The target was flagellar assembly factor FliW from Carboxydothermus hydrogenoformans.

Target sequence: MFILRLFSPAFGEIEADESQIFSFPEGLPGFSHLKKFLLIRHRDNSPFFFLIAIDEPEIYFILIEPSRLLADYHVELSCEQQGLLHLSEETPVLSLNIVRIPPEAKEMIINLKAPVVFNLQEKIARQIILDADYPVRYPIPLSKVKEKADAGTK

Starting minibinder sequence: MTEKEKEFLKLLEEFAKKFPDKAVVKAFVQAMAISLDIEEGIEDIKKQFDNFSDENLEKVASKIKDPEKRKEFKEMFKELEKKVKELEQ

Predicted structure:
């Protein structure tokens, strides 16, 4: 049932399921002290998620599921990175990328270099820097995101 | 897009220009930005207002030190809430 209630200055009162809580053993860059985050999908068919710090809920990130947008984007984890996330071949994994939406709200900027990878079984997550030569700042028009998201939900 | 929706979006734009650093205002703008269409974004904002009691609005507003800006923030928040609820028709 609902086991967490918190107030976010951005979203107001939030009630959340324990299954939506992830442990971040090293936090996120600039927020190494924040060890627990709530992961909420924007809508059932949306590629967007919110990642909200439980101890400081004014701090949150917007994440996107890149598979709906970028067919050639591949998250390849080293053996060491897989070990840090307790991943085996059968472990269910979710990989999301942090986005920034400038005030004009016409494009978004995706960090393709450093996805946030979630172990869905053990409920741990880490931001991982990929070996591949992906950009930290990848701009894409929001109209293109919405076209691909809409096509994927039909 | 209806004339009421245009009025709401103009007010949201004005709110965002006056209070660009407030988390709730950023969240409203982001709701419009990531939604499939305008109607979906307006629905998200309606639900977000339902999560803000008057007490919680005061918590956010109290962080604004200038009393005149704090009053303006609360007035614009309430006006935006009123406008979005008028769109339920």
């Amino acid at each position: 049932m609902f086991i967490l209630r918190l107030f976010s200055p951005a979203f107001g009162e939030i009630e959340a399921d324990e299954s939506q809580i992830f442990s971040f053993p090293e936090g996120l860059p600039g927020f190494s002290h924040l060890k627990k985050f709530l992961l909420i999908r924007h809508r059932d068919n949306s590629p967007f998620f919110f990642l909200i710090a439980i101890d400081e809920p004014e701090i949150y990130f917007i994440l996107i599921e890149p598979s709906r947008l970028l067919a050639d984007y591949h998250v390849e984890l080293s053996c060491e990175q897989q070990g840090l996330l307790h991943l085996s071949e059968e472990t269910p994994v979710l990989s999301l990328n942090i986005v920034r939406i400038p005030p004009e709200a016409k494009e978004m900027i995706i960090n393709l270099k450093a996805p946030v990878v979630f172990n869905l079984q053990e409920k741990i997550a880490r931001q991982i820097i990929l070996d591949a030569d992906y950009p930290v700042r990848y701009p894409i028009p929001l109209s293109k995101v919405k076209e691909k998201a809409d096509a994927g939900t039909k | 897009m209806t004339e009421k929706e245009k009025e709401f979006l103009k007010l949201l734009e004005e709110f965002a220009k006056k209070f660009p650093d407030k988390a709730v205002v950023k969240a409203f703008v982001q709701a419009m930005a990531i939604s499939l269409d305008i109607e979906e974004g307006i629905e998200d904002i309606k639900k977000q207002f339902d999560n803000f009691s008057d007490e919680n609005l005061e918590k956010v507003a109290s962080k604004i030190k200038d009393p005149e800006k704090r009053k303006e923030f609360k007035e614009m928040f309430k006006e935006l809430e009123k406008k979005v609820k008028e769109l339920e028709q």

All structures and outcomes here came from computed predictions, not from measurement.

With V29I/I34S/D44E/N56K, the binder was predicted to bind the target far less avidly. In the starting design, binder I34 lay against target H42, F48 and F50, while binder D44 hydrogen-bonded to target H42 and formed a salt bridge with R43. Binder N56 met target F7 and E13, and binder V29 had no lasting contact. The variant could not be placed reliably. Putting serine against an aromatic patch was one plausible cause, and the starting design remained the current lead.

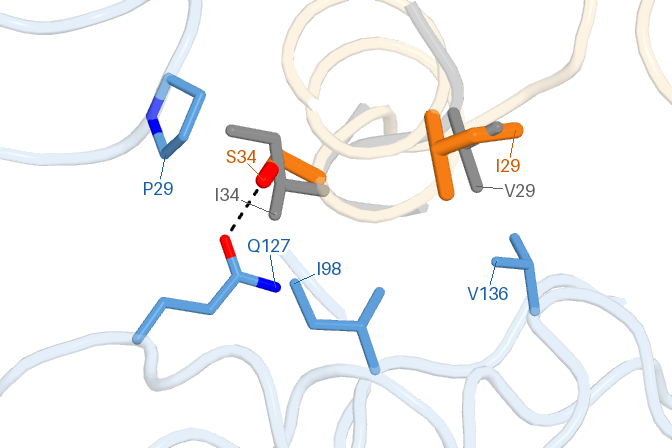
Binder I34S and V29I, with the old binder overlaid on the new pose, old side chains in gray, new ones in orange, and target P29, I98, Q127 and V136 in blue. Dashes in these pictures mark polar contacts in a single prediction; only those that persist from model to model count as bonds in the text.

There was reason to expect that S35Y/F52I made binding much weaker. Both positions lay in binder loops: S35 had made a backbone hydrogen bond with target K146, and the F52 ring had covered target F7, A10, F11 and G12. No dependable binding mode emerged, perhaps because isoleucine lacked that broad, flat surface.

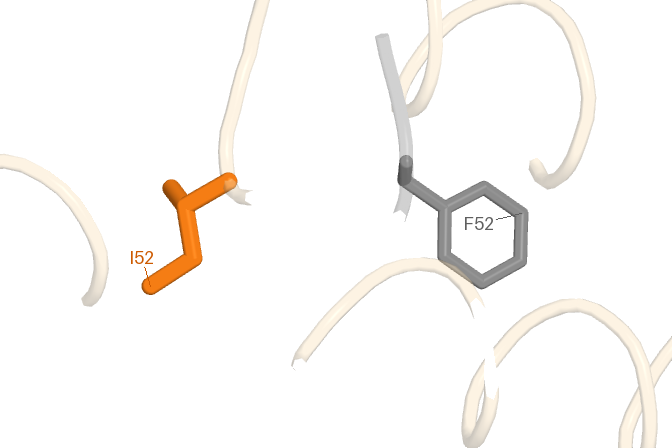
Close-up of the binder substitution F52I.

Should the binder carry A23Q/F52I, its affinity was predicted to fall sharply. Binder A23, in helix 2, had rested against target P9 and A10, where a long polar side chain might fit poorly. The new arrangement was too uncertain to interpret, although the recurrence of F52I cast suspicion on that substitution.

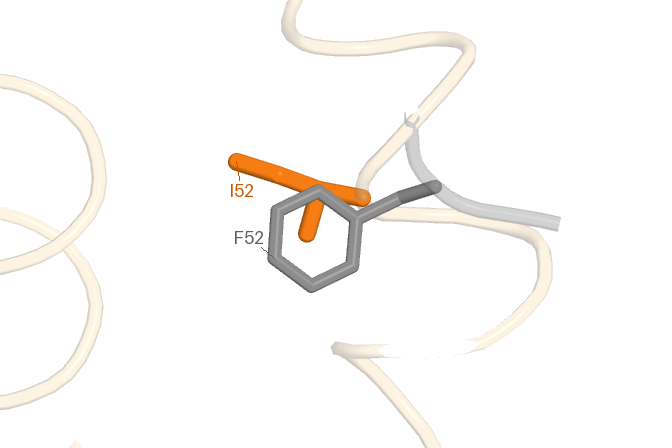
Binder F52I, with the old binder overlaid on the new pose.

Introduced into this binder, M32W/S35Q/L36Y/F52I was a large predicted setback for binding. Binder M32 had only grazed target K146, and binder L36 had leaned on target D150. The variant added bulk around binder position 35 and again removed the F52 ring. With no trustworthy model of the complex, these effects could not be separated.

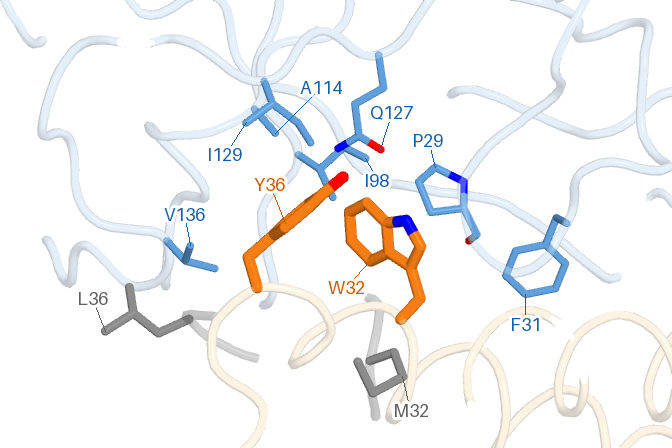
Binder M32W and L36Y with target P29, F31, I98, A114, Q127, I129 and V136.

With V24Q/D44E, the binder looked likely to bind far less avidly. Binder V24 had shared a main-chain hydrogen bond with target P9, and the variant's placement was unresolved. Glutamate kept the charge of binder D44, but its extra methylene may have upset the geometry with target H42 and R43. V24Q could equally have been responsible.

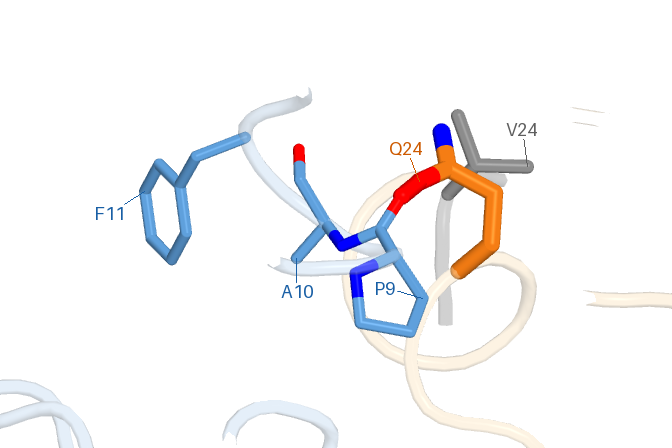
Binder V24Q with target P9, A10 and F11.

A23I/I34L was expected to make binding much weaker. Binder I23 kept target P9 and A10 and also reached E58. Binder L34 kept target F48 and F50 but exchanged H42 for I101. Although some packing was gained elsewhere, the backbone hydrogen bonds from binder V24 to target P9 and from binder A33 to target K146 disappeared. This suggested that even hydrophobic replacements could unsettle helix 2.

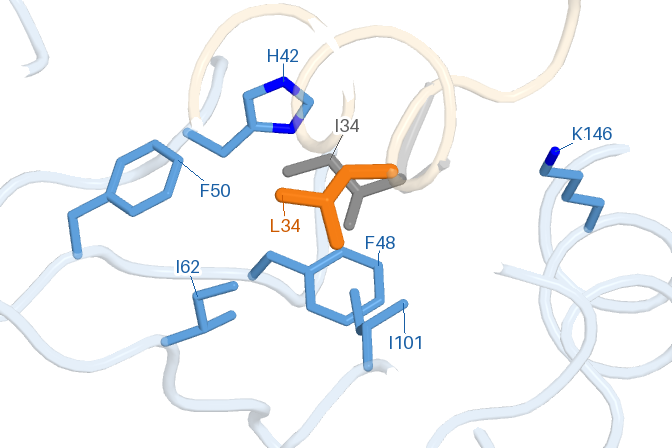
Binder I34L with target H42, F48, F50, I62, I101 and K146.

For a binder carrying V24M/Q30F/K59M, affinity was predicted to fall. Binder Q30 had hydrogen-bonded to target Y60, whereas phenylalanine there nestled among target F48, F50, I62 and I101. Binder M59 gained target F7, but binder M24 only brushed target P9 and A10, without the main-chain bond. Binder E40 also lost its backbone hydrogen bond with target R43. The added nonpolar contact apparently did not repay these losses.

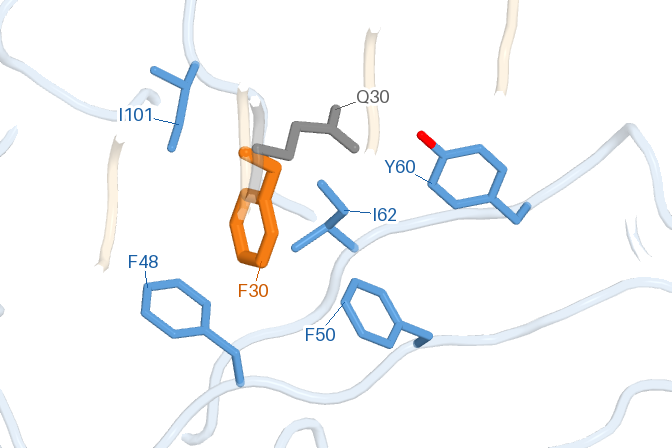
Binder Q30F with target F48, F50, Y60, I62 and I101.

Introduced into the current lead, F52I/K69E was a severe setback for modelled binding. Binder K69, in helix 5, had made no stable contact with the target. Removing the binder's F52 ring from target F7 and A10 through G12 was therefore the likelier cause, though the variant gave no reliable structure to confirm it.

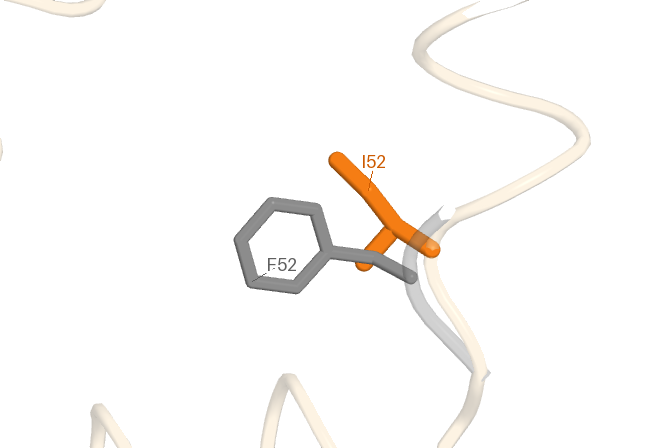
The F52I substitution in the binder, seen close up.

With V29W/I34W/S35W, the binder was expected to hold the target far less tightly. Tryptophan may have been too large for the space binder I34 had occupied beside target H42, F48 and F50, or may have disturbed the bond between binder S35 and target K146. The model settled on no convincing orientation.

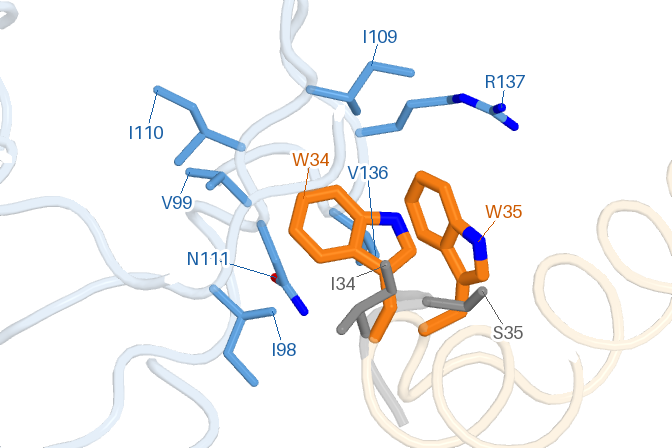
Binder I34W and S35W with target I98, V99, I109, I110, N111, V136 and R137.

There was reason to expect much weaker binding from A27L/E40W/E43D/F52L. Binder A27 had sat against target A10 and F11. In binder helix 3, E40 had formed a salt bridge with target R43, which binder E43 scarcely reached. Tryptophan could not supply that charge pair, and leucine removed the ring at binder position 52. Either could have mattered, but the new contacts were uncertain.

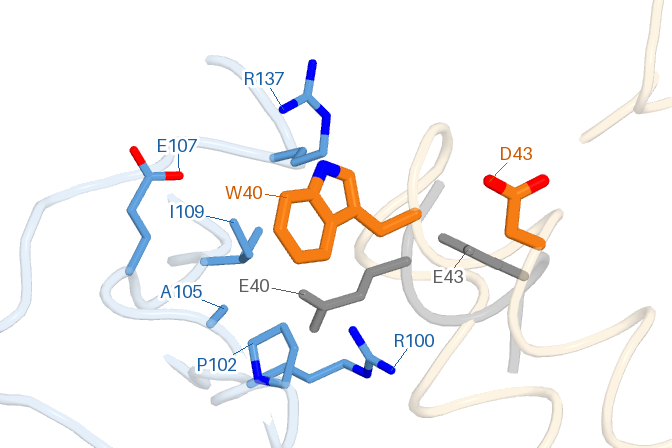
Binder E40W and E43D with target R100, P102, A105, E107, I109 and R137.

Should the binder carry I34L/F52I, a steep drop in affinity was predicted. Binder L34 met target F48, F50, I62 and I101 but again lost H42. Binder I52 retained only target F7, while binder A23 and V24 lost their contacts in the target's P9–A10 loop. This supported the inference that an aromatic ring at binder position 52 helped secure that side of the interface.

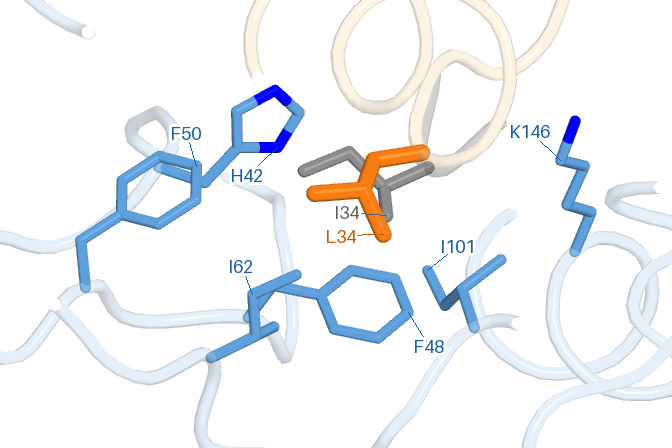
Binder I34L among target H42, F48, F50, I62, I101 and K146.

Introduced into this binder, T2S/L36E/F52Y/N56Q was predicted to be roughly neutral for binding. Binder Y52 stayed against target F7, F11 and G12 and hydrogen-bonded to the target backbone from P9 to G12. Binder Q56 preserved the contacts with target F7 and E13, and binder position 2 stayed out of the interface. Any gain may have been offset by binder E36 approaching the like-charged target D150 and by the loss of the bond between binder V24 and target P9. The starting design was still the current lead.

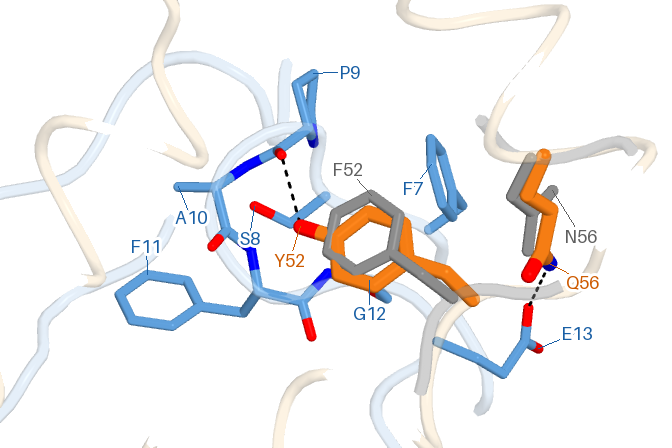
Binder F52Y and N56Q with target F7 through E13.

With V24L/A33M/N56M, the binder was predicted to bind far less avidly. It adopted a different pose, with binder L24 and M56 against target P102 and P103, and binder M33 against target P29 and G30. These positions had previously hydrogen-bonded to target P9, E13 and K146, respectively. The larger nonpolar side chains may have fitted the original site poorly.

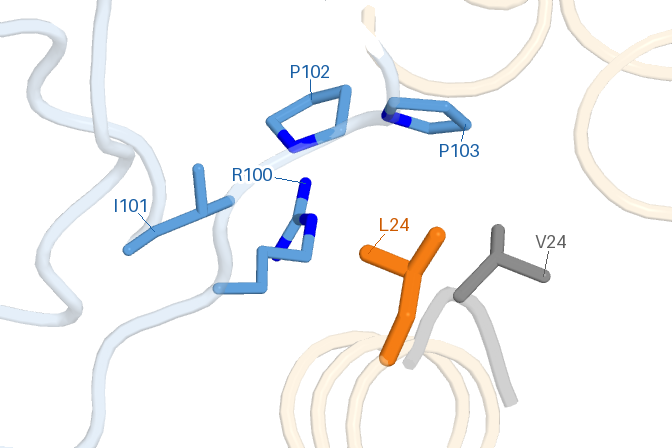
Binder V24L with target R100, I101, P102 and P103.

There was reason to expect that A27V/L36E/N56D made binding stronger. Binder V27 kept alanine's contacts with target A10 and F11 and extended to Y60, plausibly filling a small gap. Binder E36 left target D150 and only skimmed K146 and A149. Binder D56 stayed on target F7 but replaced a hydrogen bond to target E13 with a close approach of like charges. Binder A23 and V24 lost target P9, and binder I34 lost target F50. Valine offered the clearest explanation for the gain, although it was not tested alone. This variant became the current lead.

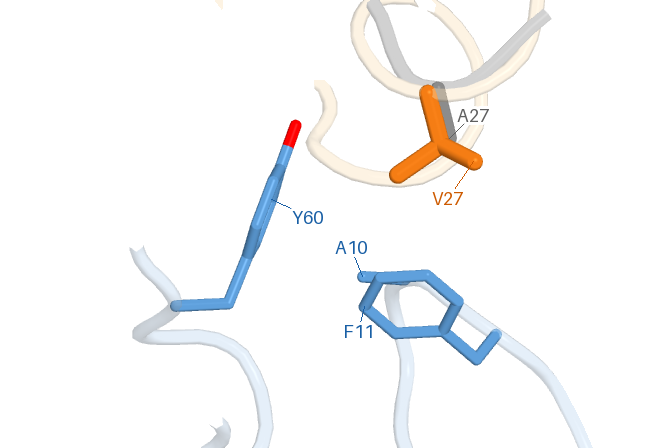
Binder A27V with target A10, F11 and Y60.

Should the current lead also carry Q48M/D50E, its affinity was predicted to rise slightly. Both positions lay in binder helix 3. Binder Q48 had made glancing contact with target F11, and binder D50, M48 and E50 showed no persistent contact. The contacts did not explain the small gain, and both substitutions were carried forward.

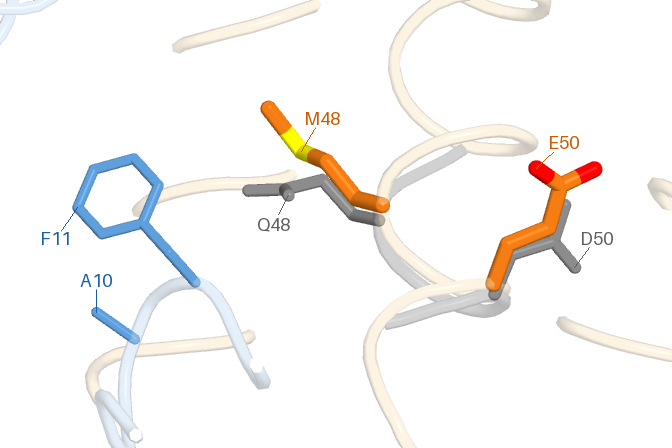
Binder Q48M and D50E with target A10 and F11.

Introduced into that lead, A31L/M32L/I42L/K69E was a slight improvement for predicted binding. Binder L31 reached from helix 2 to target F50, which alanine had not engaged, and binder M48 now settled against target F11. Binder L32, like the methionine before it, hardly met target K146, and binder positions 42 and 69 stayed clear of the target. Better coverage of the target's aromatic surface was a reasonable explanation. All four substitutions entered the current lead.

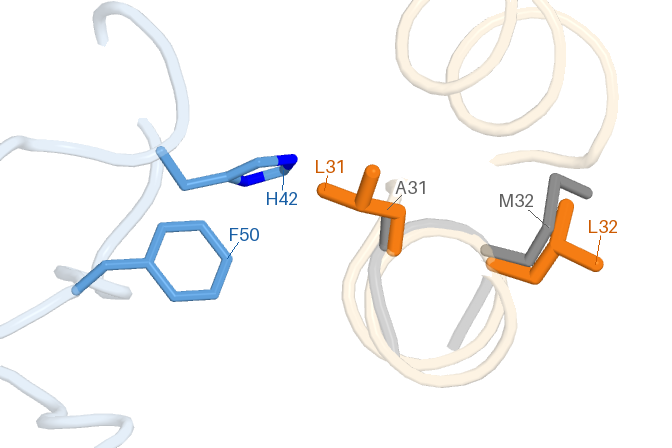
Binder A31L and M32L with target H42 and F50.

With I34N/D44E, the binder was expected to bind far less avidly. In the current lead, binder I34 contacted target H42, F48 and F50, and binder D44 engaged target H42 and R43. The variant could not be positioned with any certainty. A polar amide probably suited the aromatic patch poorly, and the longer acid may have added to the loss. Neither substitution was kept.

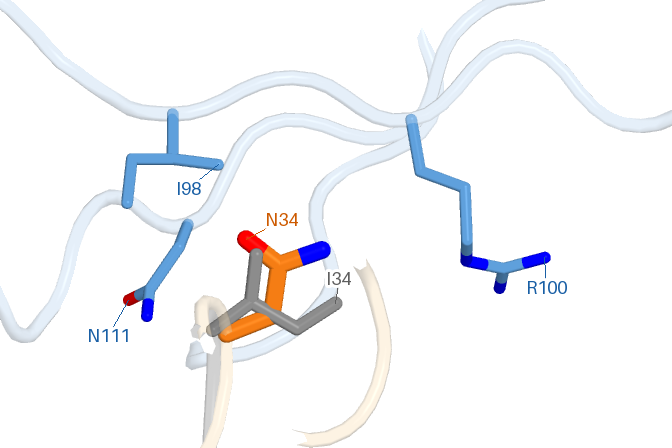
Binder I34N with target I98, R100 and N111.

The best design overall carried A27V/A31L/M32L/L36E/I42L/Q48M/D50E/N56D/K69E. It was predicted to bind far better than the starting design, and its interface was modelled with confidence.

Final sequence: MTEKEKEFLKLLEEFAKKFPDKAVVKVFVQLLAISEDIEEGLEDIKKMFENFSDEDLEKVASKIKDPEERKEFKEMFKELEKKVKELEQ

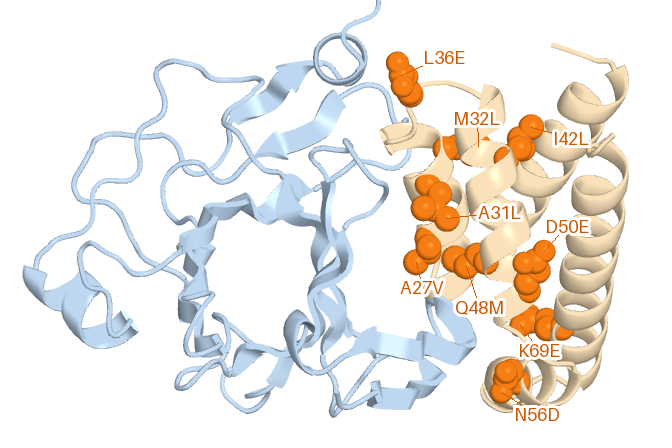
The whole final complex, with the target in pale blue, the binder in pale orange and side chains that differ from the start as orange spheres.

Against the target's F7–E13 stretch, the predictions favored an aromatic ring at binder position 52. Phenylalanine served and tyrosine appeared tolerated, whereas every variant with isoleucine or leucine there fared far worse. Binder M48, N51, D56, K59 and V60 completed this side, with N51 pairing its backbone with that of target E13. Position 56 accommodated asparagine, glutamine or aspartate, while lysine and methionine appeared only in much poorer variants.

Along binder helix 2, the predictions favored closely fitted nonpolar side chains: A23 and V24 at target A10, V27 between target F11 and Y60, L31 on target F50, and I34 against target H42, F48 and F50. Modest enlargement at binder positions 27 and 31 accompanied gains, though leucine at 27 belonged to a far poorer variant. Every variant that replaced binder A23, V24 or I34 lost ground.

The predictions also favored keeping the polar anchors: binder Q30 with target Y60, the backbone hydrogen bonds of binder A33 and S35 with target K146, and the binder acids E40 and D44 at target R43. They argued against trading these for hydrophobic bulk, lengthening D44 to glutamate, or placing a polar or oversized residue at binder position 34. Because substitutions always came in groups, each single-position preference remained an inference.